# A nanobody against an archaeal cupin protein

The target was a sugar 3,4-ketoisomerase QdtA cupin domain-containing protein from a Nitrosopumilaceae archaeon, and the sequence used may cover only one domain of it. The site lay along its N-terminal stretch and the neighboring strands and loops.

Target sequence: MKPPRVEDLPRRIDLERHVTRSTGDRAPNGHLTVVWRDWDEILDHPPRMVYLTSVDKGGRKGPHLHLRRNSYFLCTGGAVVFVIRTGGGYQEIKLSESDAAMVYVPRNFASAHVNISDGPSQVLALADLAWRPDDNEMENVEFDGYDWGKWAAGAG

The binder was a 120-residue nanobody: QVQLVETGGGLVQAGGSLRLSCAASGNISSIYIMGWFRQAPGKQRELVAAIIKDDNKYYADSVKGRFTISRDNTKGSVYLQMNSLKPEDTAVYYCAAYFRVGRFRFKGYWGRGTQVTVSS

Here is the predicted structure of the unmutated complex.
């Protein structure tokens, strides 16, 4: 029997980022961050749902447990921490709008994200399964004993 | 190519401890994830613990609080400290190492395993 694929573990994924330049003087004028393209093989097939979600200052999304959906998350505004239940405890992965990185949350790993910035936050998600209203695919769960208050420290 | 050699298995009484070691040799500088799997008789192989290069750790619920994974990236070694062992921990324990083969993909290797037997 083969070991489980590492695609079944939550993790931070560094993204490709390129400096962009003016056509005239070739001075740096920004960046291009590659979130996904068809040959990246981030999933067994192309993403089937891409969405943005926001969290107000001091807020949190989840925890949610997805039974079949795998998701990648990128912070596009402010800063968040992803809190993922791993059986051995909780994995905490910080992302900000300046990071060229995603967090992978596979199915069967309950997760939440907390806005740790001094304003609203925004996250882009790529998922391999679209939400459906009659699907019992997602559960609300509790992270019993987890100290959410530790993220109440203000942004510097 | 990497070769993985597990050591530290054996027979122990319930409540006892063992420390498993996994030495990697070959192209060890590119190992991204190392972990321990186990397979009990008549059961499927299950993930016990894993450690990612940035020191994120994962444990199965059945071993939480009893087992600790650690890694020496310089030597390409991974360790599993197993405390408060129970008869249900009896299994062959396999070390595994995963290499990046792209930004999002990995290829895994594992060793031949080491037997852990916990008597009641």
């Amino acid at each position: 029997m083969k070991p489980p694929r590492v695609e079944d573990l939550p993790r931070r994924i560094d993204l490709e980022r390129h400096v962009t330049r003016s056509t005239g003087d070739r001075a740096p004028n920004g960046h291009l961050t590659v979130v996904w393209r068809d040959w990246d093989e981030i999933l067994d097939h192309p993403p089937r749902m891409v969405y943005l979600t926001s969290v107000d200052k001091g807020g949190r999304k989840g925890p949610h447990l997805h039974l079949r959906r795998n998701s990648y998350f990128l912070c596009t505004g402010g800063a968040v921490v992803f809190v993922i239940r791993t059986g051995g405890g909780y994995q905490e992965i910080k992302l900000s709008e300046s990071d060229a990185a995603m967090v992978y949350v596979p199915r069967n790993f309950a997760s939440a994200h907390v806005n740790i910035s001094d304003g609203p936050s925004q996250v882009l998600a790529l998922a391999d399964l679209a939400w459906r209203p009659d699907d019992n695919e997602m559960e609300n769960v509790e992270f019993d004993g987890y100290d959410w208050g530790k993220w109440a420290a203000g942004a510097g | 190519q990497v070769q993985l050699v597990e050591t530290g298995g054996g027979l122990v009484q319930a409540g006892g401890s063992l420390r498993l070691s996994c030495a990697a040799s070959g192209n060890i500088s590119s190992i991204y994830i190392m972990g321990w799997f186990r397979q009990a008789p008549g059961k499927q192989r299950e993930l016990v613990a894993a450690i990612i290069k940035d020191d994120n750790k994962y444990y199965a619920d059945s071993v939480k609080g009893r087992f600790t994974i650690s890694r020496d990236n310089t030597k390409g070694s991974v360790y599993l400290q197993m405390n408060s062992l129970k008869p249900e921990d009896t299994a062959v324990y396999y070390c595994a190492a995963y290499f990046r083969v792209g930004r999002f993909r990995f290829k895994g290797y594992w060793g031949r395993g080491t037997q852990v037997t916990v008597s009641s």

Residues are numbered sequentially along each chain, with no antibody numbering scheme. Every structure and every effect on binding described here was computed, not measured. Each mutant was compared with the template, meaning the best design up to that point.

## Positions 58 and 105

The first mutation put serine in place of the binder's Tyr58, in CDR2. The starting design had no reliable pose on the target, so the tyrosine had no contacts that could be trusted. The mutant scored below the template, and its placement was just as uncertain, leaving the loss without a structural explanation.

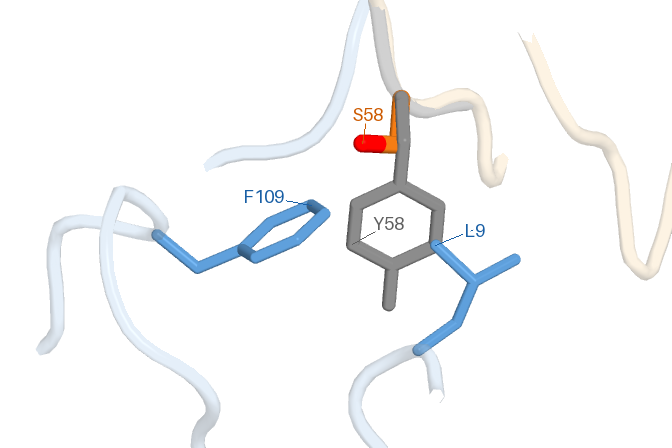
Serine (orange) in place of Tyr58 (gray), with the target's Leu9 and Phe109 (blue) and the old binder laid onto the new pose. Throughout, dashed lines are the polar contacts of just the one model drawn; only those that persist from model to model count as bonds in the text.

Phenylalanine in place of Tyr58 removed only the hydroxyl. This was predicted to be harmless, with no real gain either, and the template stayed as it was. The pose remained unsettled, but the hydroxyl appeared dispensable.

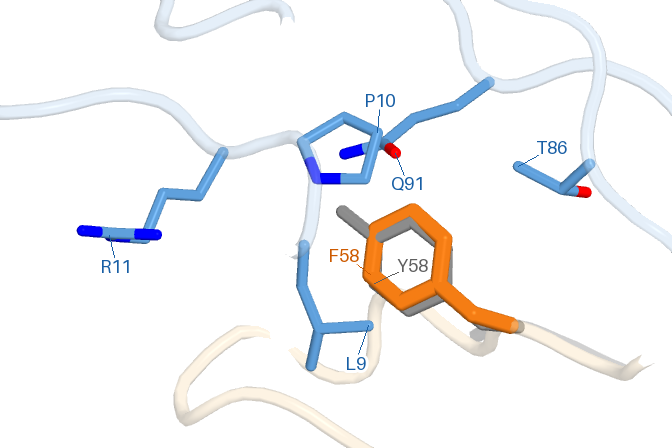
Phenylalanine in place of Tyr58, with the target's Leu9, Pro10, Arg11, Thr86 and Gln91.

Alanine in place of Tyr58 cut the side chain to a methyl group. It scored below the template, again without a dependable pose. Together with the serine and phenylalanine results, this suggested that the ring was the useful part.

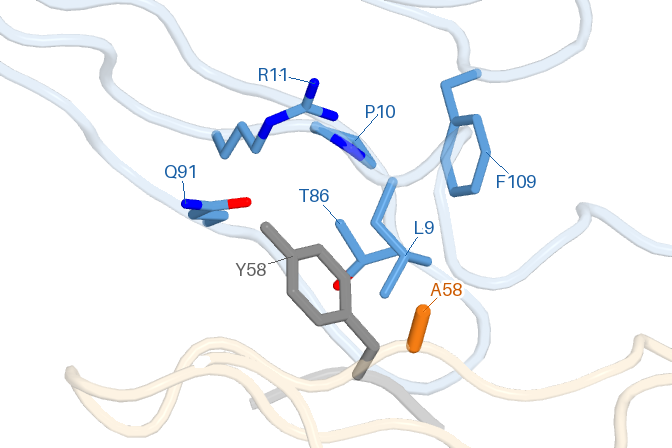
Alanine in place of Tyr58, with the target's Leu9, Pro10, Arg11, Thr86, Gln91 and Phe109.

In CDR3, tyrosine went in place of the binder's Arg105, whose partners were also unknown. The exchange was predicted to be harmful. It removed a positive charge, but with neither design clearly placed, no contact could be blamed.

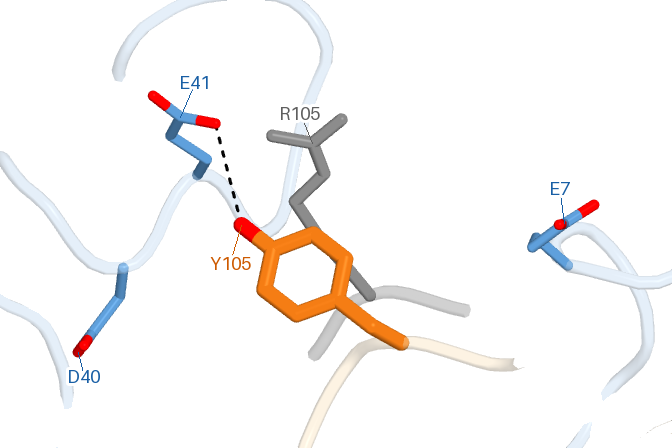
Tyrosine in place of Arg105, with the target's Glu7, Asp40 and Glu41.

## Along CDR2

Next came leucine in place of the binder's Tyr59, another residue with no established contacts. This mutant scored above the starting design and became the template. The nanobody now took a credible pose, with Leu59 resting against the target's Gly88. Glycines leave the backbone exposed, and a compact aliphatic side chain may have fitted that surface better than a ring.

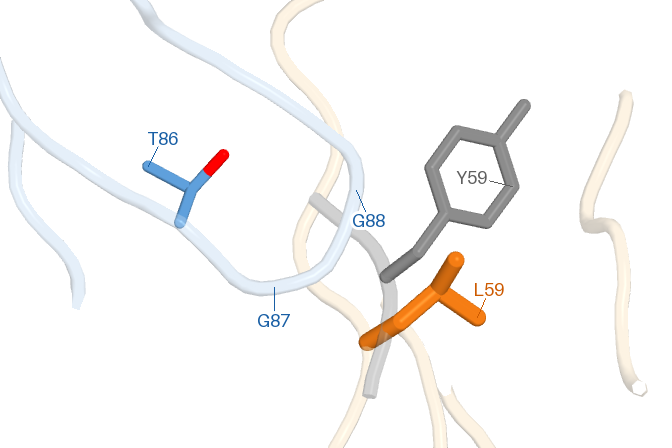
Leucine in place of Tyr59, with the target's Thr86, Gly87 and Gly88.

The binder's Ala50 only grazed the target's Leu9. With methionine in place of Ala50, the design scored far below the template and no longer had a convincing pose. The light contact probably marked a tight space with no room for a long side chain.

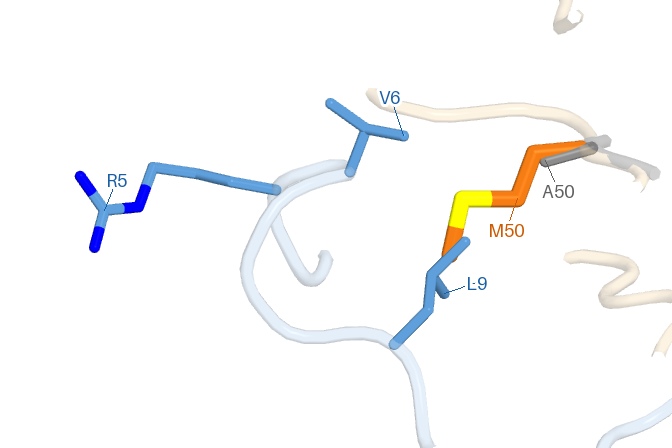
Methionine in place of Ala50, laid onto the earlier design's pose, with the target's Arg5, Val6 and Leu9.

The binder's Tyr58 could now be seen lying against the target's Pro4, Leu9 and Phe109. Glutamate in place of Tyr58 was predicted to be very harmful, and the pose dissolved. All of those partners are nonpolar, so a carboxylate would probably have given up both the ring's packing and its own surrounding water for little return.

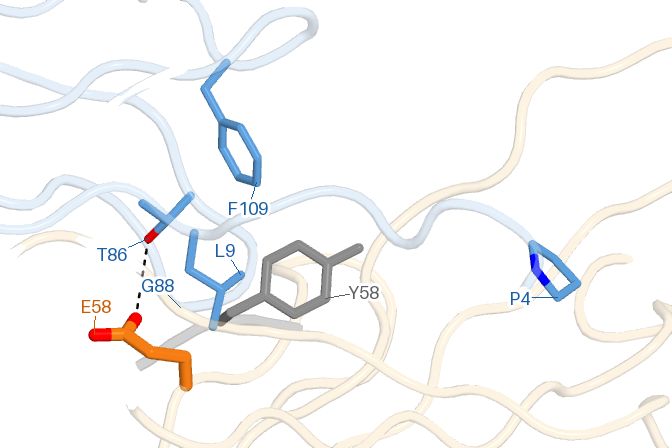
Glutamate in place of Tyr58, with the target's Pro4, Leu9, Thr86, Gly88 and Phe109.

## The middle of CDR3

The binder's Phe104 touched the target's Ile13, Asp40, Ile42 and Tyr72. Histidine in place of Phe104 was predicted to be helpful, and it was carried forward. His104 formed hydrogen bonds with the target's Arg11 and Tyr72 while nestling against Ile42, Tyr72 and Tyr104. Next door, the binder's Arg103 gained contact with the target's Asp40 and Ile42. This partly polar pocket seemed to suit a residue that could both pack and hydrogen-bond.

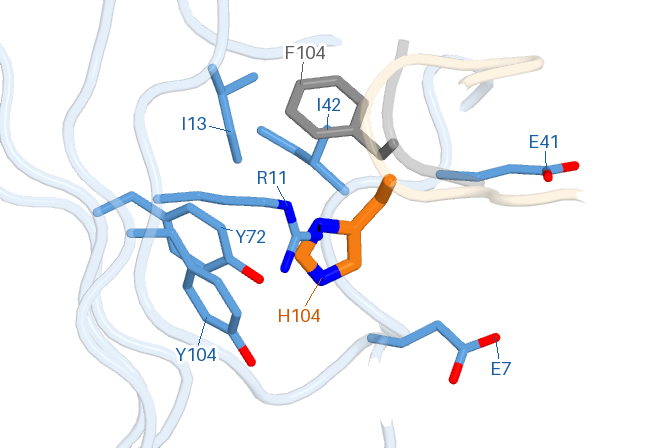
Histidine in place of Phe104, with the target's Glu7, Arg11, Ile13, Glu41, Ile42, Tyr72 and Tyr104.

Serine was then tried in place of the binder's Gly102, which had no consistent contact with the target. It scored below the template. The serine found no partner either, but its neighbors suffered: Arg103 lost its packing against the target's Asp40, His104 its hydrogen bond to Tyr72, and Phe106 its contact with Glu7. Glycine allows backbone angles that other residues resist, and the loop may have needed them.

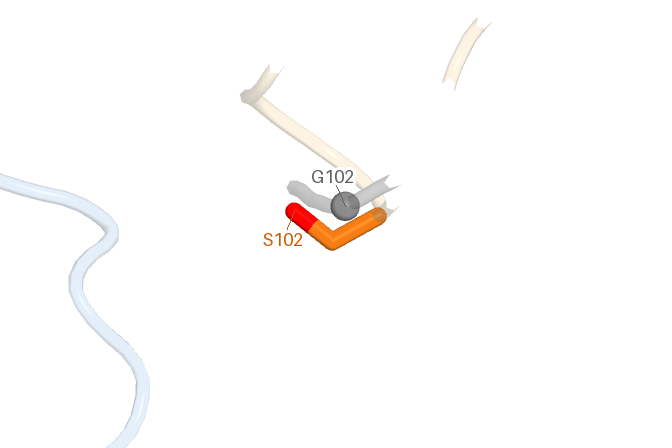
Serine in place of Gly102, with no target residue close enough to be drawn.

## Around the target's Leu9, Glu41 and Thr86

Back in CDR2, the binder's Ile52 leaned on the target's Leu9. Alanine in place of Ile52 scored far below the template, and the nanobody could no longer be placed with confidence. A methyl group was probably too short to reach the target from here.

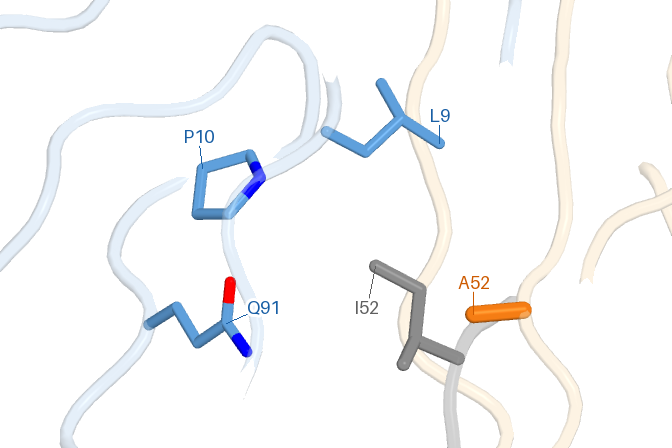
Alanine in place of Ile52, with the target's Leu9, Pro10 and Gln91.

In the template, the binder's Arg105 formed a salt bridge with the target's Glu41. Methionine in place of Arg105 kept a long, flexible side chain without the charge. The prediction was strongly harmful, with no stable pose remaining. Since tyrosine had also done poorly here, the positive charge was the likely requirement.

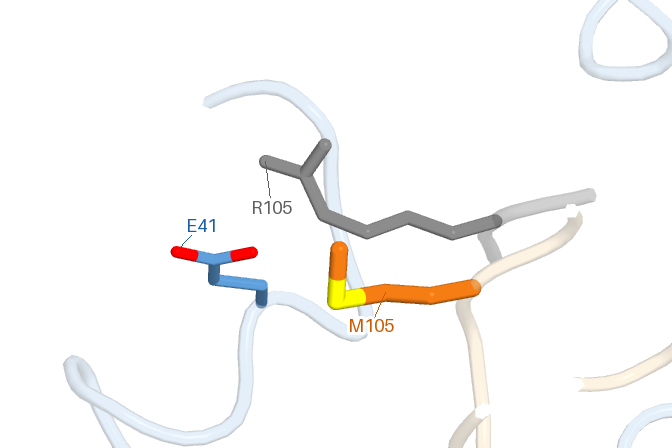
Methionine in place of Arg105, with the target's Glu41.

The binder's Leu59 lay against the target's Gly87 and Gly88 and shared a backbone-to-backbone hydrogen bond with Thr86. Proline in place of Leu59 scored far below the template and left the pose undefined. Proline has no amide hydrogen and constrains the chain, and either feature could have broken that backbone pairing.

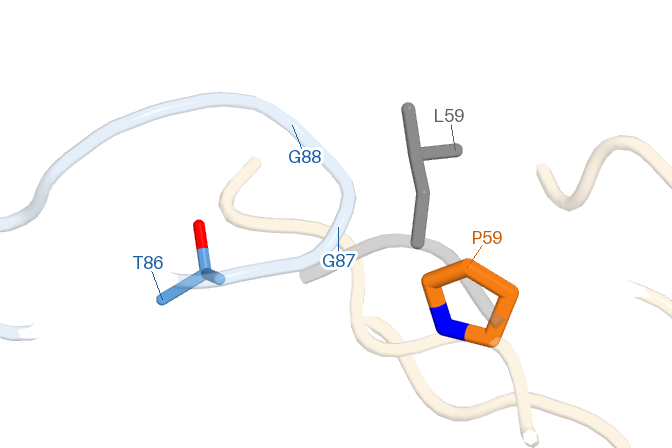
Proline in place of Leu59, with the target's Thr86, Gly87 and Gly88.

Isoleucine in place of the binder's Tyr58 presented a branched, nonpolar side chain to the target's Pro4, Leu9 and Phe109. It was predicted to be very harmful, and no reliable pose emerged. Hydrophobicity alone was apparently not enough. Only phenylalanine had stood in for this tyrosine without loss, which pointed to a need for a flat aromatic ring.

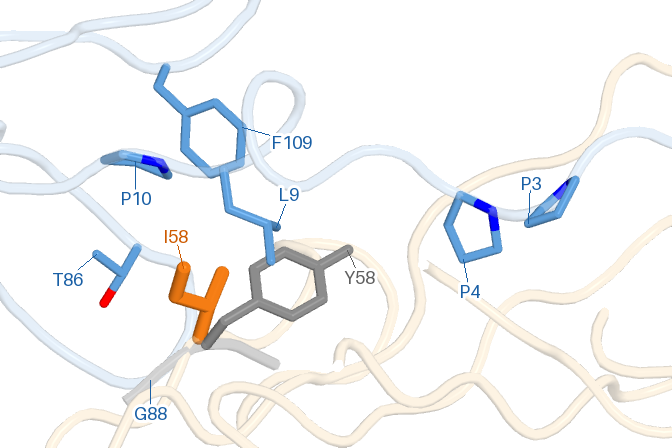
Isoleucine in place of Tyr58, with the target's Pro3, Pro4, Leu9, Pro10, Thr86, Gly88 and Phe109.

Another mutant had tyrosine in place of Ile52, the binder residue leaning on the target's Leu9. It scored far above the template and replaced it. Tyr52 kept the Leu9 contact, reached the target's Gln91, and hydrogen-bonded to both Gln91 and the backbone of Pro10. In CDR3, the binder's Arg100 gained a hydrogen bond to the backbone of the target's Arg12, while Arg103 lost its packing against Asp40. Read alongside the alanine result, this suggested that the position rewarded reach, ideally with a polar tip.

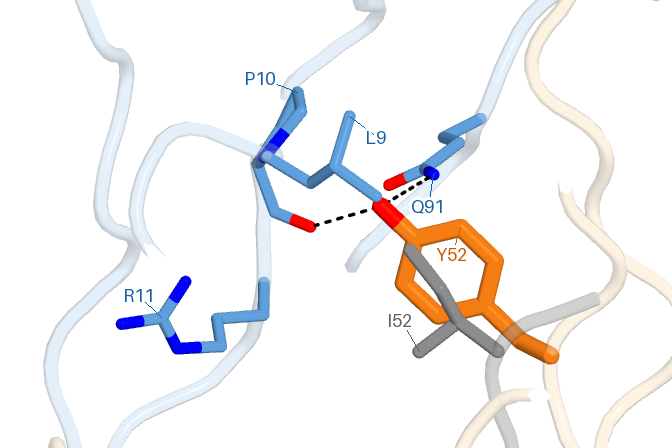
Tyrosine in place of Ile52, with the target's Leu9, Pro10, Arg11 and Gln91.

Tyrosine in place of the binder's Leu59 restored the original residue beside the target's Thr86, Gly87 and Gly88. The reversal scored below the template. Tyr59 kept the backbone bond to Thr86 and the contact with Gly87, but not the one with Gly88. Hydrogen bonds appeared elsewhere, from the binder's Asn56 to the target's Glu92 backbone, from the Lys57 backbone to Gln91, and from His104 to the Ile42 backbone. They did not compensate, perhaps because a close fit against the glycines mattered more.

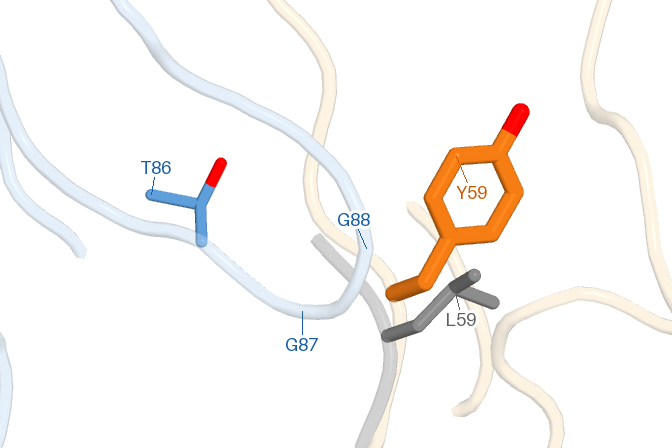
Tyrosine in place of Leu59, with the target's Thr86, Gly87 and Gly88.

## CDR3 against the target's N-terminal stretch

The binder's Tyr98 sat against the target's Val6. Phenylalanine in place of Tyr98 was predicted to be helpful and joined the template. Phe98 kept the Val6 contact, while the binder's Phe37 lost touch with Val6, Tyr52 with Leu9, and Arg103 gave up a salt bridge to the target's Glu16. These changes did not explain the gain, though shedding a hydroxyl beside a nonpolar valine may have helped.

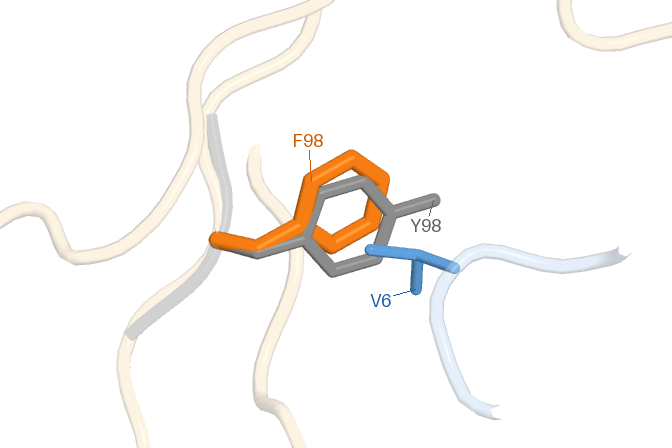
Phenylalanine in place of Tyr98, with the target's Val6.

By this point the binder's His104 hydrogen-bonded to the target's Arg11, Tyr72 and Ile42 backbone, and touched Ile13, Ile42, Tyr72 and Tyr104. Threonine in place of His104 scored about level with the template, so the histidine stayed. Thr104 still contacted Ile13 and Ile42, bonded to Arg11 through its own backbone, and reached the backbone of the target's Glu41. The binder's Arg103 also regained its salt bridge with Glu16. Neither a ring nor the bond to Tyr72 seemed essential, as long as the residue combined some packing with hydrogen bonding.

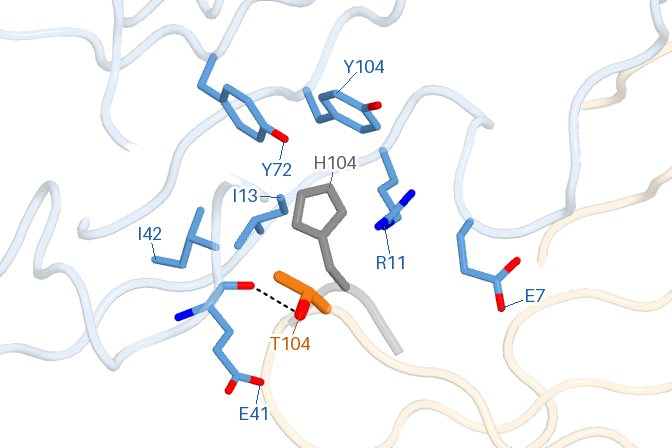
Threonine in place of His104, with the target's Glu7, Arg11, Ile13, Glu41, Ile42, Tyr72 and Tyr104.

The binder's Arg100 hydrogen-bonded to the backbone of the target's Arg12 while sitting near the like charge of Arg11. Asparagine in place of Arg100 was predicted to be harmful. Asn100 made no lasting contact, and the binder's Arg103, though paired with the target's Glu16, came close to the positive Arg37. The long arginine's hydrogen bond was probably worth more than the nearby repulsion cost.

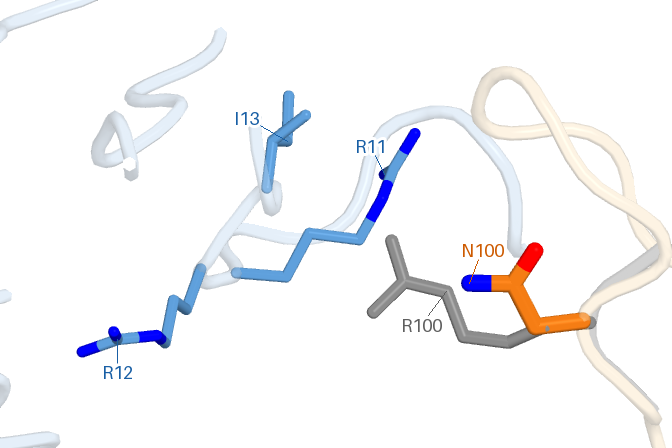
Asparagine in place of Arg100, with the target's Arg11, Arg12 and Ile13.

## What this target wants from a binder

The best design carried tyrosine in place of Ile52, leucine in place of Tyr59, phenylalanine in place of Tyr98 and histidine in place of Phe104. It scored far above the starting design and had a confidently predicted interface.

Final sequence: QVQLVETGGGLVQAGGSLRLSCAASGNISSIYIMGWFRQAPGKQRELVAAIYKDDNKYLADSVKGRFTISRDNTKGSVYLQMNSLKPEDTAVYYCAAFFRVGRHRFKGYWGRGTQVTVSS

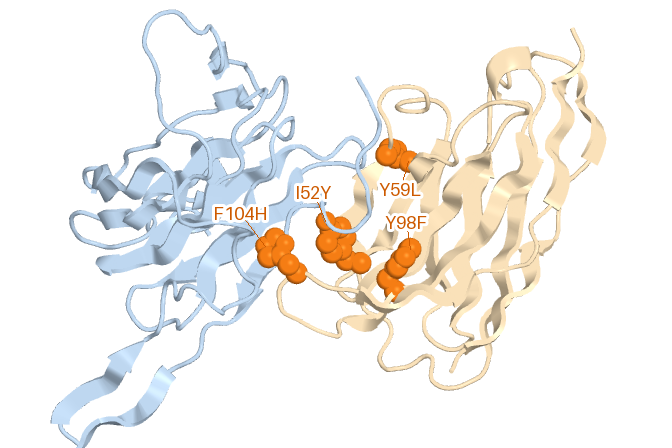
The whole final complex, with the target pale blue, the binder pale orange and the side chains that differ from the start as orange spheres.

In the binder's CDR2, the predictions favored an aromatic ring at 58 against the target's Pro4, Leu9 and Phe109, and a tyrosine at 52 long enough to bond to the Pro10 backbone. At 59 they favored leucine, lying on the target's Gly87 and Gly88 with its backbone paired to Thr86.

In CDR3, they favored phenylalanine at 98 against the target's Val6, arginine at 100 reaching the Arg12 backbone, and a positive charge at 105 facing Glu41. Position 104 did best with histidine or threonine, each able to pack against the target's Ile13 and Ile42 while making hydrogen bonds.

The predictions argued against nonaromatic residues at the binder's position 58, proline or tyrosine at 59, shortening 52 or 100, and neutralizing 105. They also favored leaving Ala50 and Gly102 small, even though those binder residues made little or no contact with the target.